Designing a minibinder against a bacterial gluconate 2-dehydrogenase subunit 3 family protein

The target is a bacterial protein of the gluconate 2-dehydrogenase subunit 3 family.

Target sequence: MERDFFTRRTFLHLLKSSASKSAIYLSLPTILSACQDARKNQLAETAFRNLSQTEALEFDAIAERILPATDSPGAREAGVVYFFDNVLEDRIEALNILTNGLLELQKNTVSEFNSPFFHSLSPLEQDQLLKSIENTEFFLTARYLTIAGMFALPEYGGNKNLVGDKLIGFEDHLGWTTPFGHYDADYMEKGE

Starting binder sequence: MNEEEAEELLFEALDYVDEVEEKTDDPKEIEEAEKNLDDLIDLAIKVGKKGKKERKKAKKEFQ

The two are predicted to dock like this:
């Protein structure tokens, strides 16, 4: 059973704390404006400008493990990968950190699971690989950007606590806090 | 206004909504505080778009 724990306010505080662990800092004005553009690009299915199609598929899968779908939309439905593409255009150092880290993740995907693509793995296999890199600059930057990109959803961006109503009030489990899905491997095994 | 100043105001407005919700059950007071936050979010979006345009202009001038 998944706990939904975030109001818009709590989510903004999580974003602020995750920024200190990221290789990149984005101001709230930058995040909010980029989310608006990312939503537009998602709805129009605009081609990616800074990520290849393969890279976008991989980051889409990574983001969904960081913030999985529950009763509320996860990072995939939020179109977080369009947010990644948008904010990386002018940020070559962050782009390089993410693309180089992805190459390393893909090498681990091959060596541990004999698959060329992370997005092809089961959620359990994906969580296993991400747990091994959870303290890296790559993962922490991807996590920060995933949290930031969630504001593309109408539920999070600029509206009342509609998101909070859907994310809070199911079950009070102190040990199960989204977006730490990879730390909640027991949840993934049980919450199927 | 710059992005840092807009962000500070936005976090202050967020804290204010939290304070109002703690002190009252009156939905009108909560709604007014949330409208103020929404107005600042709209402002922050405009500030962010302006900042992006300024960064693009700066890059173009160095080419």
């Amino acid at each position: 059973m998944e706990r939904d724990f975030f109001t818009r306010r709590t989510f903004l505080h999580l974003l602020k704390s995750s920024a200190s662990k990221s290789a990149i800092y984005l101001s709230l004005p930058t995040i909010l404006s980029a989310c608006q553009d990312a939503r537009k690009n998602q709805l129009a299915e605009t081609a990616f400008r800074n990520l290849s199609q393969t890279e976008a598929l991989e980051f889409d899968a990574i983001a969904e493990r960081i913030l999985p779908a529950t009763d509320s939309p996860g990072a995939r439905e939020a179109g977080v990968v369009y947010f990644f593409d948008n904010v990386l255009e002018d940020r070559i150092e962050a782009l390089n950190i993410l693309t180089n880290g992805l190459l390393e993740l893909q090498k681990n995907t091959v060596s541990e699971f004999n698959s060329p693509f992370f997005h092809s793995l089961s959620p359990l296999e994906q969580d296993q690989l991400l747990k091994s890199i959870e303290n890296t600059e790559f993962f922490l930057t991807a996590r920060y950007l995933t949290i930031a990109g969630m504001f593309a959803l109408p539920e999070y961006g600029g509206n009342k606590n509609l998101v909070g109503d859907k994310l809070i009030g199911f079950e009070d489990h102190l040990g199960w806090t989204t977006p730490f899905g990879h730390y909640d491997a027991d949840y993934m095994e049980k919450g199927e | 206004m710059n992005e840092e100043e807009a962000e500070e105001l936005l976090f202050e407005a967020l804290d204010y909504v939290d304070e109002v919700e703690e002190k009252t059950d009156d939905p009108k007071e909560i709604e007014e505080a949330e409208k103020n936050l929404d107005d600042l979010i709209d402002l922050a979006i405009k500030v962010g778009k302006k900042g992006k345009k300024e960064r693009k202009k700066a890059k173009k001038e160095f080419q």

None of these binders has been made or assayed, so all structures and outcomes are predictions.

The first mutant changes binder glutamate 3 to aspartate, in helix 1, and isoleucine 45 to arginine, in helix 2. It ranks higher than the starting design. Asp3 keeps the hydrogen bonds to target Ser27 and Thr30 and adds packing against Ser27. Arg45 gives up target Ser33 but still lies against Leu32 and Gln36, and its long side chain reaches the backbone of Gly157 to form a hydrogen bond. Either mutation could supply the gain, and both are carried forward in the best design so far.

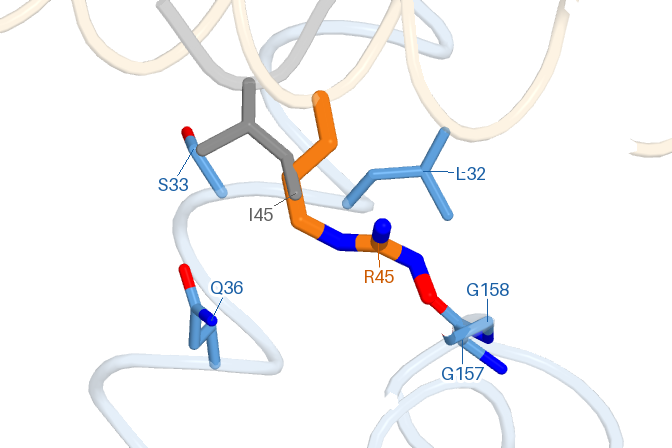
Isoleucine 45 to arginine, with the old side chain gray, the new one orange, and target residues, including Leu32, Gln36 and Gly157, blue. The close-ups each come from a single predicted structure, whose polar contacts are dashed; only those that persist from model to model count as bonds in the text.

Changing glutamate 21 to tyrosine and glycine 48 to tyrosine is predicted to destabilize the complex greatly. Binder Glu21 had formed a salt bridge with target Arg9, while Gly48 grazed target Pro29, Thr30 and Ser33. The mutant cannot be placed reliably, but a ring may not fit where glycine sat so near the target. Neither mutation is kept.

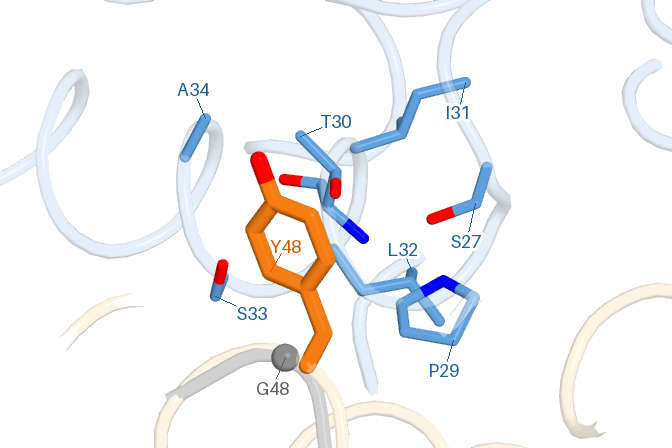
Glycine 48 to tyrosine, overlaid on the earlier pose near target Pro29, Thr30 and Ser33.

With glutamate 7 to glycine and aspartate 18 to glutamine, both in helix 1, the modelled interaction gets much weaker, and the pair is dropped. Glycine cannot make Glu7's hydrogen bonds to target Tyr25 and the Leu28 backbone. Neutral Gln18 loses Asp18's salt bridge to target Arg9 and hydrogen bond to His13. The binder shifts, and a new salt bridge from its Asp38 to target Lys160 apparently fails to compensate.

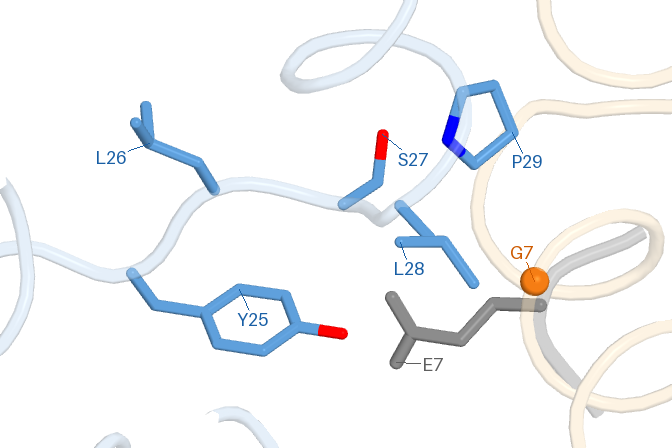
Glutamate 7 to glycine beside target Tyr25, Leu28 and Pro29.

The next mutant combines glycine 48 to threonine with lysine 59 to serine. It ranks far lower and is discarded. No dependable binding arrangement emerges. Branched threonine may crowd the target around Pro29, and serine cannot reproduce the salt bridge between binder Lys59 and target Asp90.

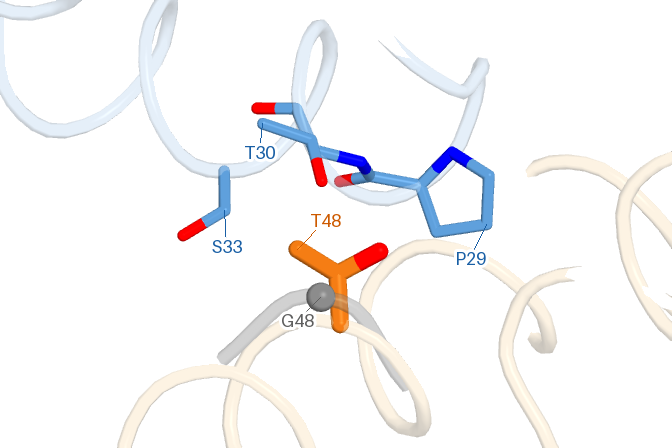
Glycine 48 to threonine beside target Pro29, Thr30 and Ser33.

Mutating leucine 14 to alanine and arginine 45 to aspartate is expected to reduce affinity sharply, so neither is adopted. Binder Leu14 had rested against target Arg9, Leu12 and His13. The mutant's placement is uncertain, but alanine probably leaves that space underfilled, while aspartate lacks the length and donor groups for Arg45's bond to target Gly157.

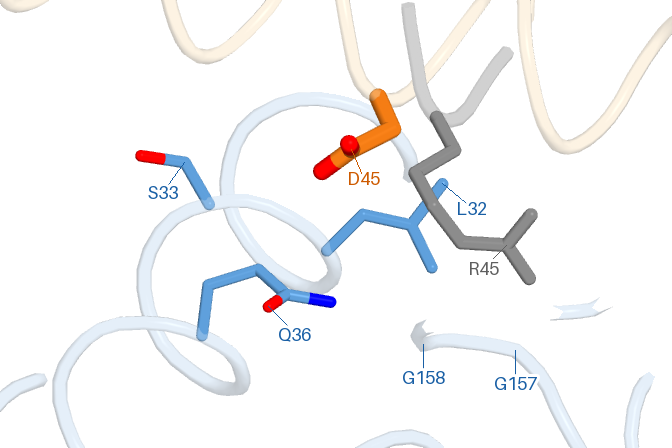
Arginine 45 to aspartate near target Leu32, Gln36 and Gly157.

Leucine 10 to phenylalanine, together with arginine 55 to phenylalanine, is far inferior by the score and is set aside. Binder Leu10 had fitted against target Leu12 and Leu28, whereas Arg55 only brushed target Thr30. The ring at position 10 may be too bulky, although there is no trustworthy structure to confirm this.

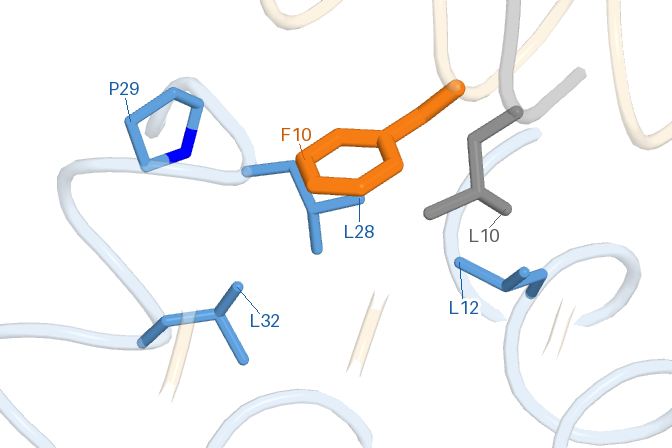
Leucine 10 to phenylalanine among target Leu12, Leu28, Pro29 and Leu32.

A mutant carrying phenylalanine 11 to isoleucine and lysine 52 to isoleucine ranks much lower and is not kept. The smaller Ile11 still touches target Leu28 but no longer reaches Lys16, and Ile52 forfeits a salt bridge to target Asp37. The losses spread: binder Leu10 and Leu37 leave target Leu12, and binder Glu7 loses its bond to the target backbone.

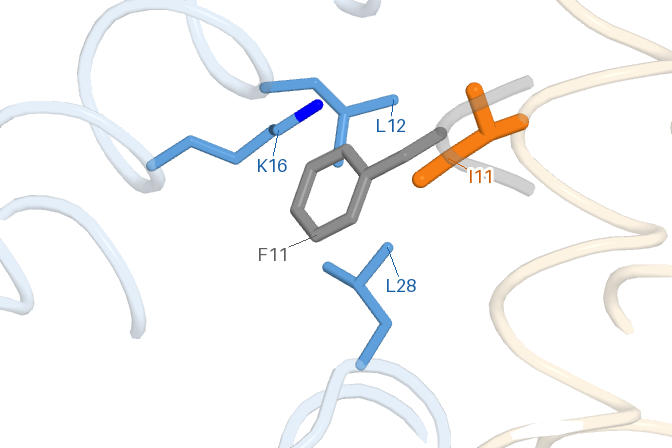
Phenylalanine 11 to isoleucine near target Leu12, Lys16 and Leu28.

Changing aspartate 3 to asparagine and arginine 45 to asparagine weakens the modelled interaction greatly, and both are rejected. Asn3 preserves the hydrogen bonds to target Ser27 and Thr30, with less packing. Asn45 bonds to target Gln36 but falls short of Gly157, and binder Ile41 comes off target Leu32. Reach at position 45 may therefore matter more than polarity alone.

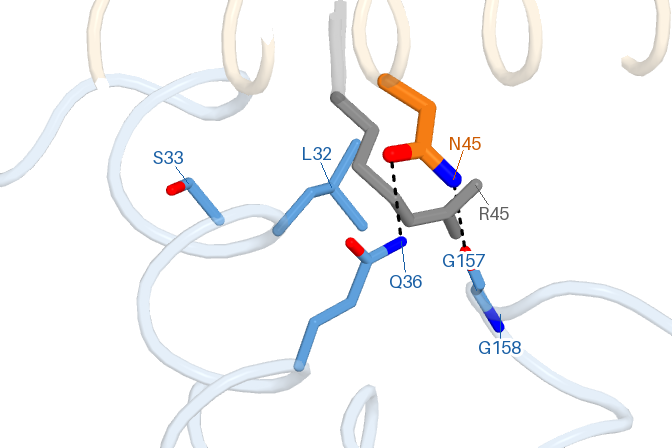
Arginine 45 to asparagine near target Leu32, Gln36 and Gly157.

Aspartate 15 to threonine and aspartate 18 to serine are together predicted to destabilize the complex severely, so the aspartates stay. Binder Asp15 had only skimmed target Lys16, and Thr15 makes no lasting contact. The likelier cause is Ser18, which loses both the charge pairing with target Arg9 and the hydrogen bond to His13.

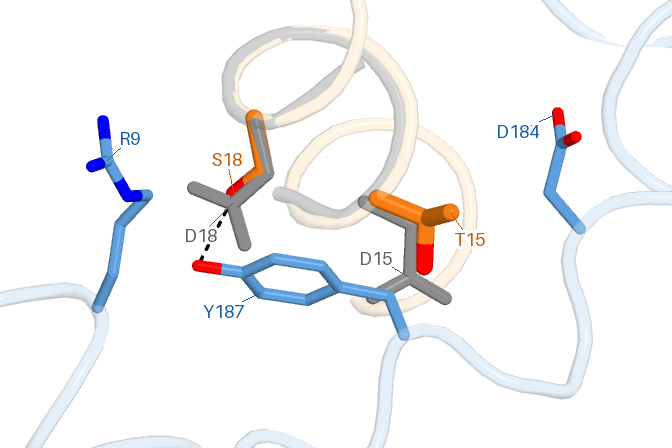
Aspartate 18 to serine and aspartate 15 to threonine, with target Arg9, Asp184 and Tyr187 and the old binder overlaid on the new pose.

The combination of phenylalanine 11 to methionine and alanine 44 to arginine ranks far lower and is dropped. Its position on the target is unresolved. Flexible methionine may replace the ring poorly against target Lys16 and Leu28, and arginine may be too large where binder Ala44 met target Pro29.

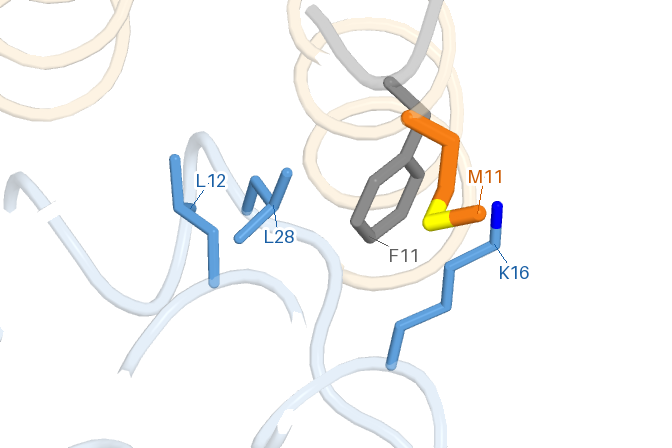
Phenylalanine 11 to methionine, overlaid on the earlier pose near target Leu12, Lys16 and Leu28.

With valine 17 to threonine and isoleucine 41 to leucine, predicted affinity is about unchanged. Threonine resembles valine in shape and still lies against target Arg9. Leu41 retains the contacts with target Arg8 and Leu32 and adds Gly158. These conservative mutations seem tolerated, but the best design so far stays as it is.

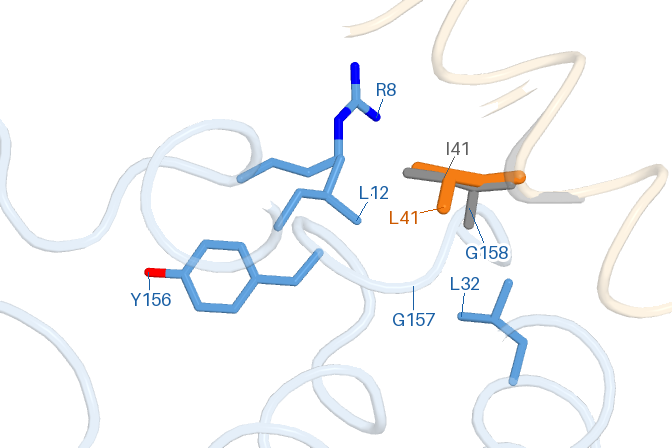
Isoleucine 41 to leucine near target Arg8, Leu32 and Gly158, with the old binder overlaid on the new pose.

Mutating glutamate 7 to alanine and glutamate 34 to alanine is expected to reduce affinity greatly, and neither is retained. Ala7 still touches target Leu28, and Ala34 target Phe5, but the binder shifts. Gone are Glu7's hydrogen bonds and Glu34's salt bridge to target Arg9, suggesting that small nonpolar contacts cannot replace these polar links.

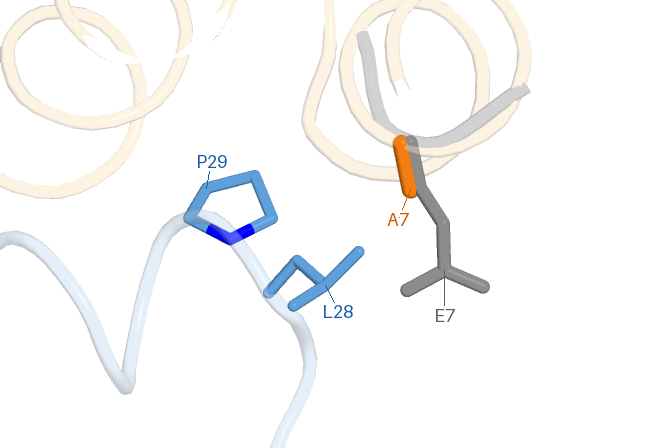
Glutamate 7 to alanine near target Leu28 and Pro29, with the old binder overlaid on the new pose.

Leucine 14 to valine, paired with aspartate 18 to glutamine, is much inferior by the score and is discarded. The shorter Val14 keeps target Arg9 and Leu12 but misses His13, and Gln18 finds no steady partner. Both positions thus release target His13, which may contribute to the binder moving and its Arg45 losing the bond to target Gly157.

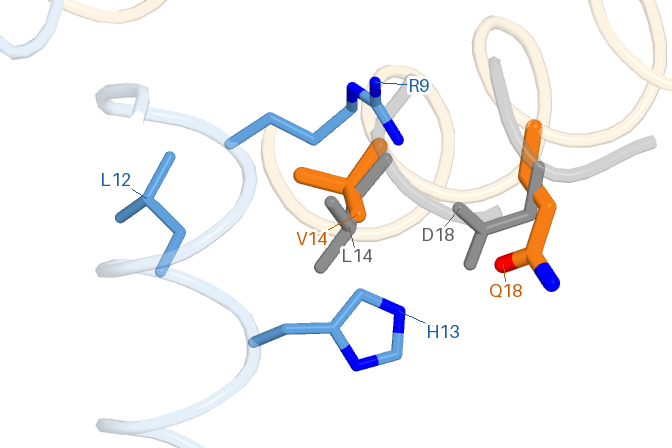
Leucine 14 to valine and aspartate 18 to glutamine beside target Arg9, Leu12 and His13.

The next mutant changes glutamate 34 to proline and alanine 44 to histidine. It ranks far lower and is not adopted. With no reliable model of the complex, the explanation is tentative: proline removes the acid that faced target Arg9 and may distort binder helix 2, while histidine may crowd target Pro29.

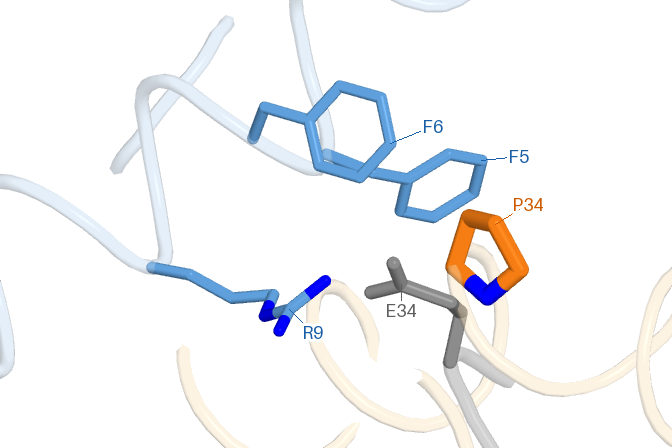
Glutamate 34 to proline, overlaid on the earlier pose near target Phe5, Phe6 and Arg9.

After glutamate 34 to methionine and isoleucine 41 to phenylalanine, the modelled interaction is much weaker, and the pair is rejected. Met34 keeps target Phe5 but forms no salt bridge. Phe41 leaves target Arg8, retains Leu32 and adds Leu12, Phe151 and Gly157. The wider contact may fail to offset the lost charge, or the ring itself may fit poorly.

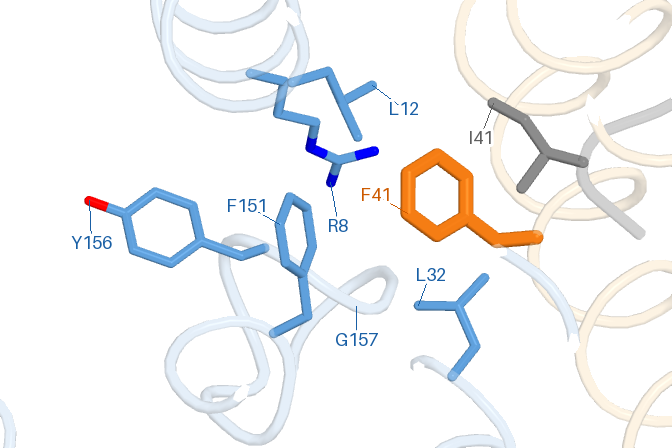
Isoleucine 41 to phenylalanine among target Arg8, Leu12, Leu32, Phe151 and Gly157.

Leucine 14 to glutamine with lysine 49 to histidine is predicted to destabilize the complex strongly, so neither carries forward. Gln14 gains a hydrogen bond to target His13 but loses Arg9, and His49 lacks lysine's bond to target Gln36. The binder shifts, breaking the link from its Arg45 to target Gly157. A polar amide may be a poor neighbor for target Leu12.

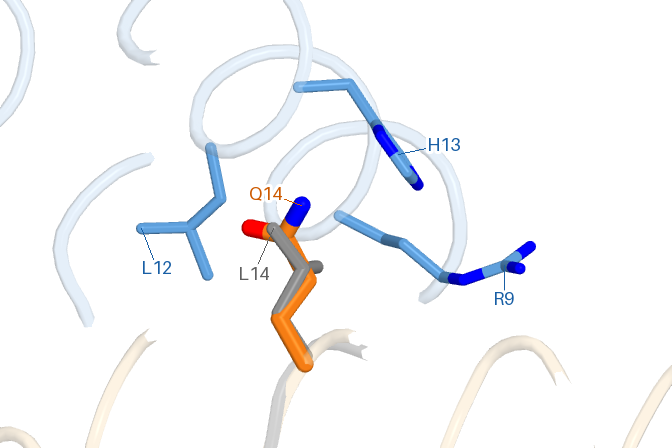
Leucine 14 to glutamine near target Arg9, Leu12 and His13, with the old binder overlaid on the new pose.

Changing glutamate 21 to valine and glutamate 34 to aspartate is expected to enhance affinity, and both are kept. Each glutamate had formed a salt bridge with target Arg9. Now Val21 nestles against target Phe5 and Arg9, while Asp34 stays against Phe5 and pairs with target Arg8. The binder shifts, bringing its Val17 and Ile30 onto target Phe5, though its Leu10 leaves target Leu12 and its Ile41 leaves target Arg8. The nonpolar cluster and the new salt bridge plausibly outweigh the losses, but neither mutation can be credited alone.

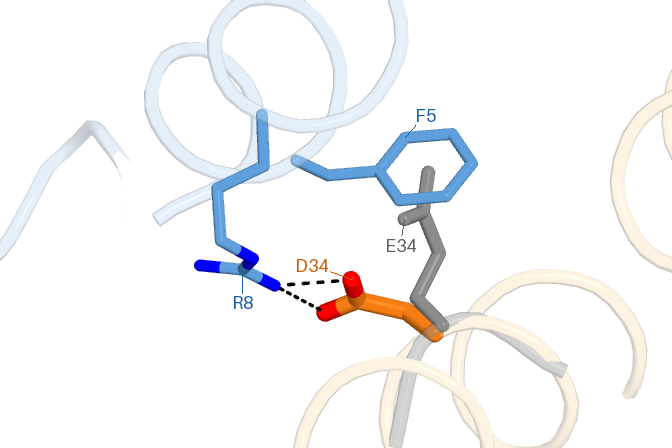
Glutamate 34 to aspartate near target Phe5 and Arg8, with the old binder overlaid on the new pose.

This mutant is the best design overall. It differs from the start by Asp3, Val21, Asp34 and Arg45, and ranks far higher.

Final binder sequence: MNDEEAEELLFEALDYVDEVVEKTDDPKEIEEADKNLDDLIDLARKVGKKGKKERKKAKKEFQ

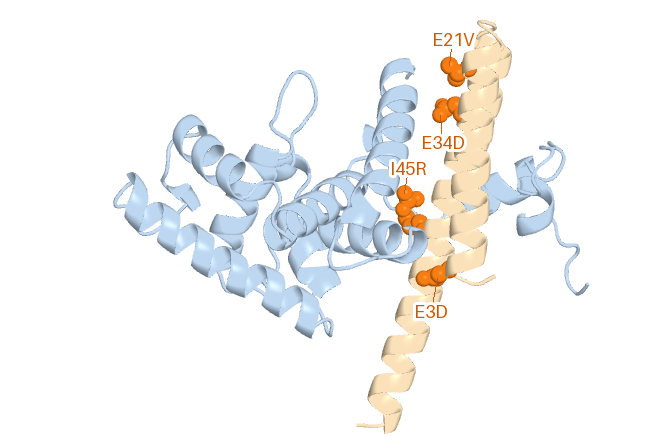
The final complex, with the target pale blue, the binder pale orange, and side chains that differ from the start as orange spheres.

Because the mutations come in pairs, preferences at single positions remain inferences. In binder helix 1, the predictions favor hydrogen-bonding acids at positions 3 and 7, facing target Tyr25, Ser27 and Thr30. They favor nonpolar Leu10, Phe11 and Leu14 over the target's Leu12 and Leu28 patch, followed by Asp18 to engage target Arg9 and His13. Compact side chains at binder positions 17 and 21 suit target Phe5.

In binder helix 2, the predictions favor an acid at position 34 that can reach a target arginine, isoleucine or leucine at 41 against target Leu32, and arginine at 45 to reach the backbone of target Gly157. Binder Lys49, Lys52 and Lys59 remain as partners for target Gln36, Asp37 and Asp90, respectively. The predictions disfavor enlarging binder Ala44 or Gly48, placing rings at 10 or 41, shrinking the side chains at 11 or 14, and removing the acids at 7, 18 or 34.